Biochemist: The target is a MerR family transcriptional regulator from Thermobaculum terrenum, or possibly one domain of it: MDQDKRLTYYRIETASQVVGMPPATIRYYARVGLVRTRREGREELLDEQEIARLRRIRRLREDLGINTAGVEVVMRLLDELESLRARLAETR

The starting binder is a nanobody, numbered sequentially along its chain: QVQLQESGGGLVQAGGSLRLSCAASGIRINGGLLAWYRQTPGKQRERIAIIARFKPPEYVDSVKGRFTISRDDAKNTMYLQMNSLIPEDTAVYYCNLEKDENDDVRSFWGRGTQVTVSS

Predicted starting complex, target first:
């Protein structure tokens, strides 16, 4: 309800269950910079934007058969594309 | 079969420089998490530098400003440039590659190369 529209944070173990990825894989993606985590005390947390990124990564792997190296490139290119689109919207 | 092979070690006088190489075969380093570790006798192996594709390299304080990790994906090789060497840098240096393949995070190690810094 109200909390569903706020920034919700997930522990890695919860993100693992929600997305269907092992915690080790999510930690690896954080270490390589594909997702961002926020440390609060001893916990490493992901917000809903990062959950959506994990789902996109999973779809690229499963629906297109892209290996991890390829996913890293695609996600980088998508981020750059979104940045360019945002700049073009500002100039219109 | 996956192999990592370090080279470029040796004996150097304090203040000198060395460049270590880590050539990979049987696996591509692109998209991986690459690191250099070192180990002195009687101590645990220490990660001293790490590089990922989309993040700046990170270093432990003892080597910051003196060592530079880099990668050449076309040659499937990573490097450690070591400048301003001191005797405390004497150690066996290991390269490490970590990659995820379909939810299987795997770690690969080189055999190590000796670096000896004389006073």
């Amino acid at each position: 309800m109200d909390q569903d529209k706020r920034l919700t944070y997930y522990r890695i173990e919860t993100a693992s269950q929600v997305v269907g990825m092992p915690p080790a894989t999510i930690r690896y993606y954080a270490r390589v910079g594909l997702v961002r985590t926020r440390r609060e005390g001893r916990e490493e947390l992901l917000d809903e934007q990062e959950i959506a990124r994990l789902r996109r990564i999973r779809r690229l792997r499963e629906d297109l058969g892209i290996n991890t190296a390829g996913v890293e490139v695609v996600m980088r290119l998508l981020d750059e594309l979104e940045s360019l689109r945002a700049r073009l919207a500002e100039t219109r | 079969q996956v192999q990592l092979q370090e080279s470029g070690g040796g004996l150097v006088q304090a203040g000198g420089s060395l460049r270590l190489s880590c050539a990979a075969s049987g696996i591509r380093i692109n998209g991986g998490l690459l690191a250099w570790y070192r180990q002195t006798p009687g101590k645990q192996r220490e990660r001293i530098a790490i590089i990922a594709r989309f993040k700046p390299p990170e270093y432990v304080d003892s080597v910051k400003g003196r060592f530079t990790i880099s990668r050449d994906d076309a040659k499937n090789t990573m490097y450690l440039q070591m400048n301003s060497l001191i005797p405390e840098d004497t150690a066996v240096y290991y390269c490490n590659l970590e990659k995820d393949e379909n939810d299987d995070v795997r770690s690969f190690w080189g055999r190590g190369t000796q670096v000896t810094v004389s006073s």

Where do they meet?

Structural biologist: On a mostly helical target surface that includes Thr25, Tyr28, Val32, Glu72 and several arginines. Every structure and binding verdict here comes from computation, with no measurement behind it.

Biochemist: What is the outlook for complex formation with glutamate in place of Gly31, in CDR1?

Structural biologist: It is predicted to be favoured, and this becomes the current lead. Gly31 made a backbone hydrogen bond to target Tyr28, which the glutamate only grazes, and binder Arg47 now sits near the like-charged target Arg31. These contacts don't explain the gain, though added negative charge may suit an arginine-rich site.

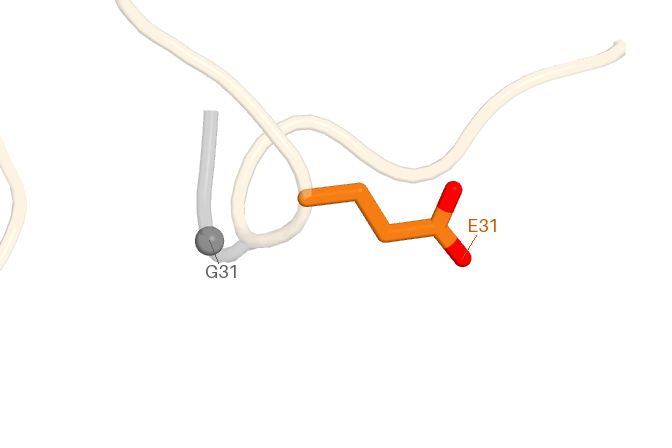
Glutamate (orange) in place of Gly31 (gray), with the old binder laid onto the new pose and no target residue (otherwise blue) near enough to draw. Only one of the repeated predictions is pictured each time, with dashes for its possible hydrogen bonds; only those that persist from model to model count as bonds in the text.

Biochemist: Should valine in place of Asp103, in CDR3, be considered a downgrade?

Structural biologist: Yes, a large predicted downgrade. The aspartate touches target Pro22, hydrogen-bonds to Thr25 and forms a salt bridge with Arg61. Valine's side chain can make neither polar interaction, and no reliable binding arrangement emerges.

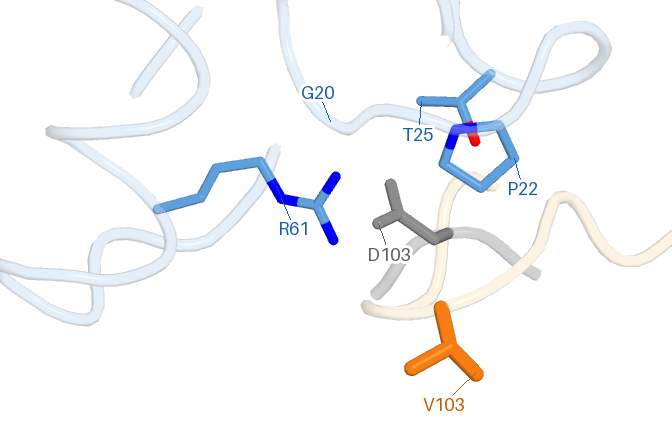
Valine in place of Asp103, with target Pro22, Thr25 and Arg61.

Biochemist: Does glutamate in place of Asp103 damage the interface?

Structural biologist: No, it is predicted to benefit binding, and it joins Glu31 in the current lead. Glutamate keeps the salt bridge to target Arg61, adds another to Arg58, lies against Met21 and Thr25, and makes a backbone hydrogen bond with Thr25. Binder Asp100 also settles against target Tyr29 and Thr68. The extra methylene probably lets the same charge reach further among the arginines.

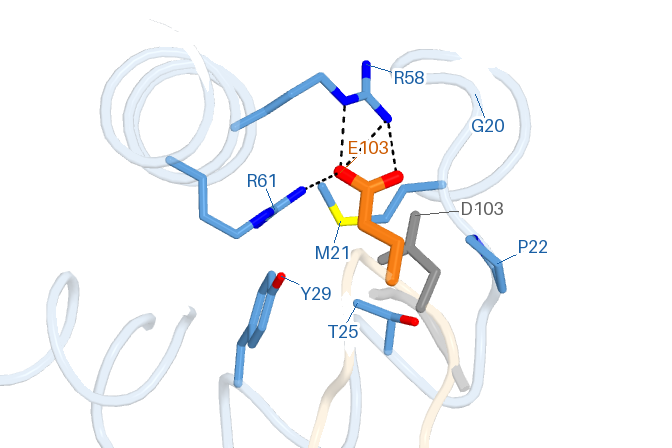
Glutamate in place of Asp103, with target Met21, Thr25, Arg58 and Arg61.

Biochemist: Is leucine in place of Val105, also in CDR3, an upgrade?

Structural biologist: No, a steep downgrade in the predictions. Valine rests against target Tyr28, and leucine reaches Ala24 as well. But binder Glu103 loses its salt bridge to target Arg61, which pairs with binder Asp100 instead. The extra bulk may displace the loop.

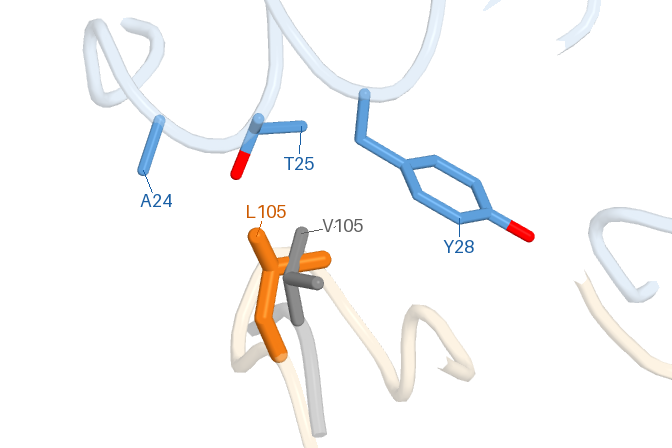
Leucine in place of Val105, with target Ala24, Thr25 and Tyr28.

Biochemist: With glutamine in place of Asp100, in the same loop, does the binder become less sticky?

Structural biologist: Yes, it is predicted to be much less sticky. Asp100 lies against target Tyr28 and hydrogen-bonds to Tyr29 and Thr68. Glutamine keeps all that and also touches Thr25 and Arg61, while binder Glu103 loses some packing against target Met21 and Thr25. Extra contacts here do not seem to make up for the missing charge.

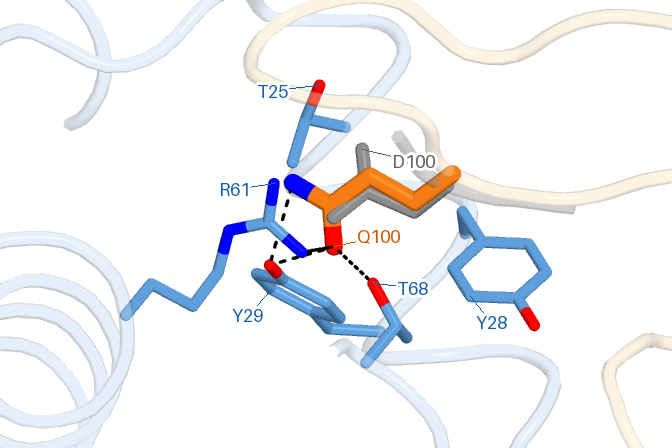
Glutamine in place of Asp100, with target Tyr28, Tyr29, Arg61 and Thr68.

Biochemist: True or false: with asparagine in place of Asp100, the nanobody no longer binds as well as the current lead.

Structural biologist: True, it is predicted to bind far less well. There is no trustworthy pose, so the hydrogen bonds to target Tyr29 and Thr68 cannot be counted on. Asparagine is nearly aspartate's shape, which suggests that what both amides lack is the negative charge.

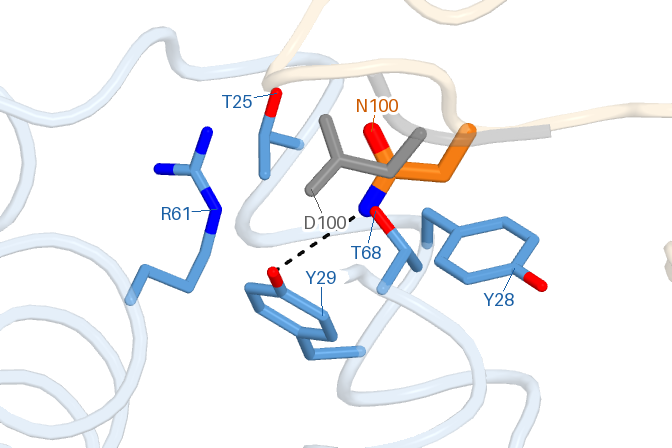
Asparagine in place of Asp100, with target Tyr28, Tyr29 and Thr68.

Biochemist: How does methionine in place of Gly32, in CDR1, affect complex formation?

Structural biologist: It is predicted to be strongly disfavoured. Glycine just brushes target Tyr28, and methionine finds no consistent partner. Over in CDR3, Asp100 loses its packing against target Tyr29, and Glu103 against Thr25 and Arg61. A side chain here may disturb how the loops sit.

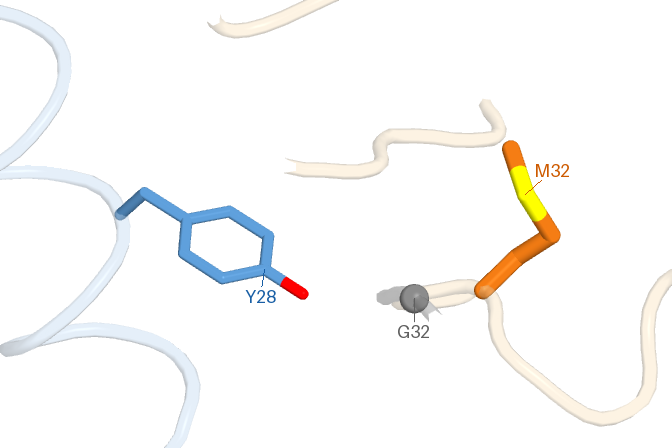
Methionine in place of Gly32, with target Tyr28.

Biochemist: Would you call aspartate in place of Lys55, in CDR2, a downgrade?

Structural biologist: Yes, a large computed downgrade. Lysine lies along target Val32 and Gly33, whereas aspartate forms a salt bridge with Arg76. Binder Arg53 gains a bridge to target Glu72, but binder Ala52 comes off target Val32, and binder Leu33 off target Tyr28. The new ion pairs apparently cannot replace that nonpolar packing.

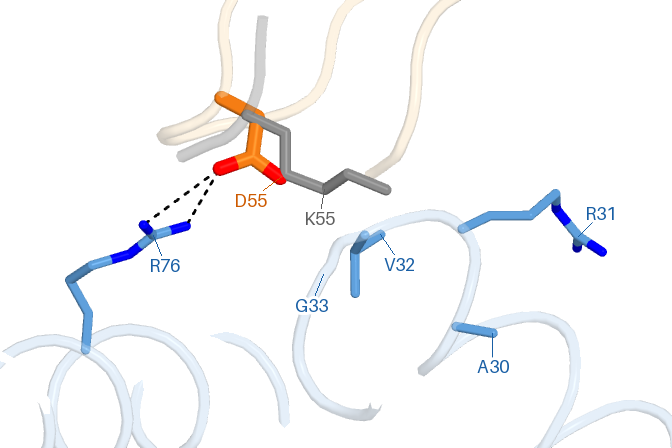
Aspartate in place of Lys55, with target Val32, Gly33 and Arg76.

Biochemist: Can you tell me whether leucine in place of Gly32 harms the interface?

Structural biologist: Yes, predicted binding suffers badly. Leucine loses glycine's faint touch on target Tyr28 and makes no lasting contact of its own. Binder Asp100 lets go of target Tyr29, and binder Arg53 loses its hydrogen bond to the backbone of target Ala69. As with methionine, the cost seems indirect.

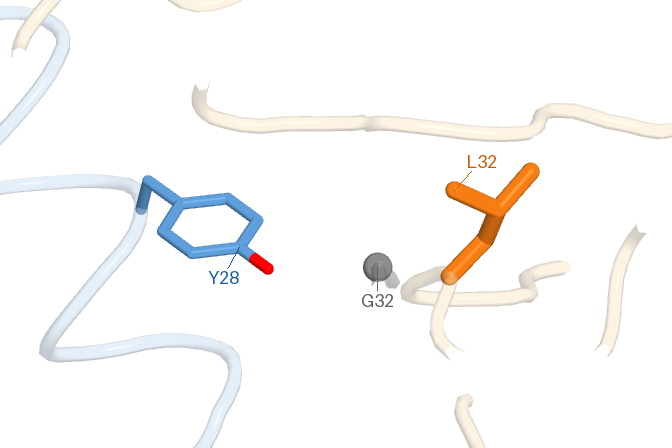
Leucine in place of Gly32, with target Tyr28.

Biochemist: Is leucine in place of Phe54, in CDR2, an upgrade?

Structural biologist: No, it is modelled as a major downgrade. The ring spans target Glu72, Val73 and Arg76. Leucine keeps Glu72 and picks up Gly33, but leaves Val73 and Arg76. A broad aromatic face probably covers this stretch of helix better than a smaller, branched chain.

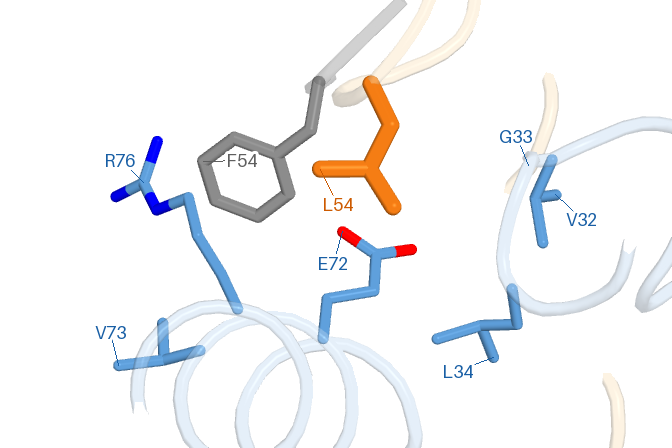
Leucine in place of Phe54, with target Gly33, Glu72, Val73 and Arg76.

Biochemist: Does serine in place of Gly32 make the binder less sticky?

Structural biologist: Yes, less sticky by prediction, though the drop is milder than with methionine or leucine. Serine skims target Tyr28 as glycine does, yet binder Asp100 again loses packing against target Tyr29. Since even a small side chain costs something, the position may need glycine's compactness or backbone freedom.

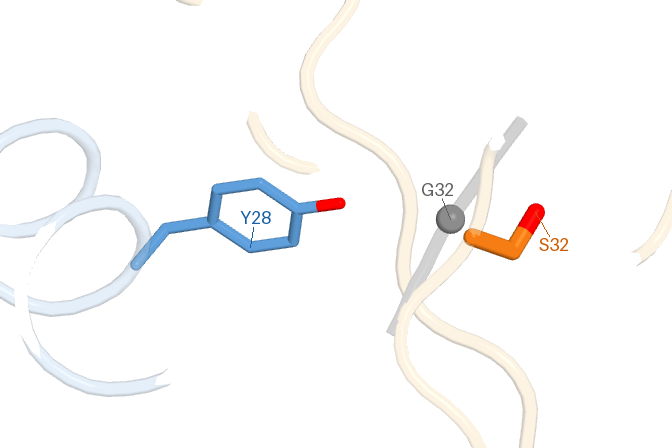
Serine in place of Gly32, with target Tyr28.

Biochemist: True or false: aspartate in place of Glu98, in CDR3, weakens binding.

Structural biologist: False, it is predicted to bind about as well, and the current lead keeps Glu98. The shorter side chain still rests against target Tyr28 but loses the salt bridge to target Arg31. That bridge appears dispensable, at least while the position stays acidic.

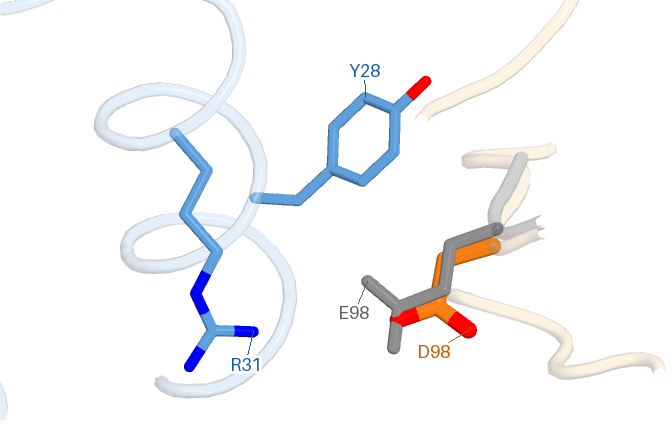
Aspartate in place of Glu98, with target Tyr28 and Arg31.

Biochemist: What happens to complex formation with tryptophan in place of Lys99, next door?

Structural biologist: It is predicted to be heavily disfavoured. Both side chains make only glancing contact with target Tyr28, so the local contacts explain little. Binder Arg53 loses its bond to target Ala69, and binder Asp100 its packing against target Tyr29, perhaps because the bulky ring shifts the loops.

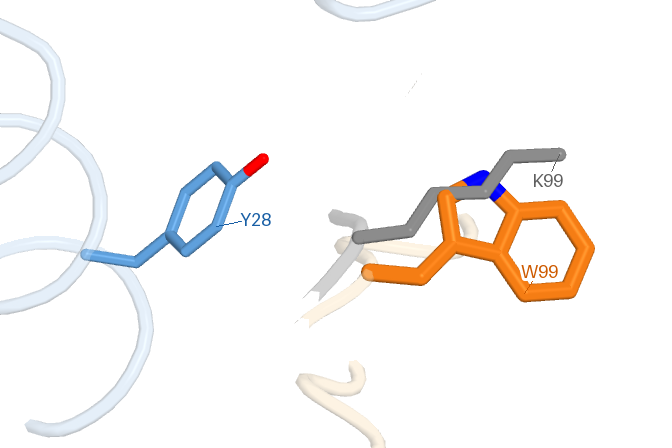
Tryptophan in place of Lys99, with target Tyr28.

Biochemist: Does glutamine in place of Asp104, in CDR3, count as a downgrade?

Structural biologist: No, essentially a lateral move in the predictions, and the current lead keeps Asp104. Aspartate hardly reaches target Thr25, and glutamine only skims Thr25 and Pro22. This charge is probably too peripheral to matter much.

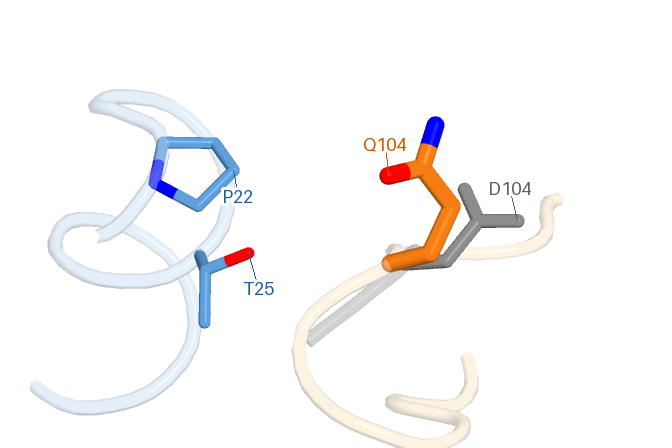
Glutamine in place of Asp104, with target Pro22 and Thr25.

Biochemist: Does the step to serine in place of Glu103 damage the interface?

Structural biologist: Yes, binding is expected to suffer greatly. Serine touches only target Pro22, giving up the salt bridges to Arg58 and Arg61 and the contacts with Met21 and Thr25. Binder Asp100 pairs with target Arg61, but that is no rescue. Taken with valine, this suggests the position needs an acid.

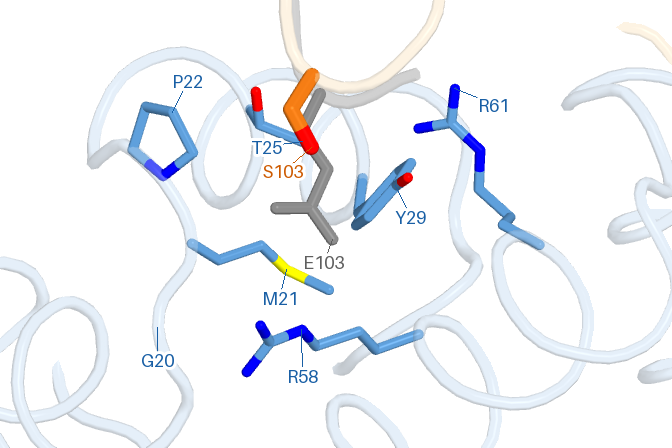
Serine in place of Glu103, with target Pro22, Thr25, Arg58 and Arg61.

Biochemist: Is alanine in place of Leu33, in CDR1, an upgrade?

Structural biologist: No, a large predicted downgrade. Leucine nestles against target Tyr28, Arg31 and Val32, while alanine scarcely reaches Tyr28 and Val32. Binder Lys55 also loses contact with target Val32. A methyl group seems too small to fill this hydrophobic contact.

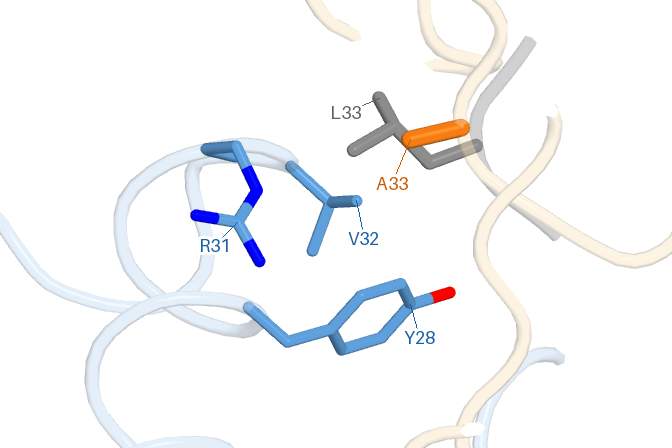
Alanine in place of Leu33, with target Tyr28, Arg31 and Val32.

Biochemist: Which design comes out best overall?

Structural biologist: The one with two mutations, glutamate in place of Gly31 and glutamate in place of Asp103. It is predicted to bind far better than the start, with a confidently modelled interface: QVQLQESGGGLVQAGGSLRLSCAASGIRINEGLLAWYRQTPGKQRERIAIIARFKPPEYVDSVKGRFTISRDDAKNTMYLQMNSLIPEDTAVYYCNLEKDENEDVRSFWGRGTQVTVSS

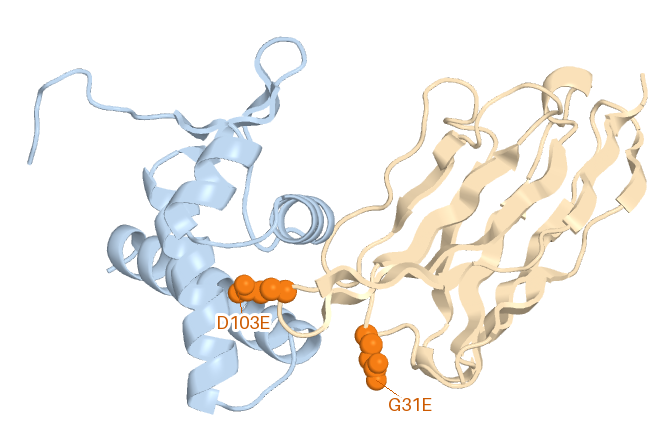
The whole final complex, with the target pale blue, the binder pale orange and the side chains that differ from the start as orange spheres.

Biochemist: So what does this target want from a binder?

Structural biologist: The predictions favour precisely placed acids in CDR3: glutamate at 103 for target Arg58 and Arg61, and aspartate at 100 for target Tyr29 and Thr68. They also favour well-fitted packing, with binder Leu33 and Val105 against target Tyr28, binder Lys55 along target Val32, and the ring of binder Phe54 across target Glu72, Val73 and Arg76. Glutamate at binder position 31 helps for unclear reasons, while 98 tolerates aspartate and 104 glutamine.

They argue against neutral residues at binder positions 100 and 103, a side chain at 32, more bulk at 99 or 105, and smaller residues at 33 or 54. Nor do they favour aspartate at 55: even on this arginine-rich surface, a new salt bridge appears to be a poor trade for established packing.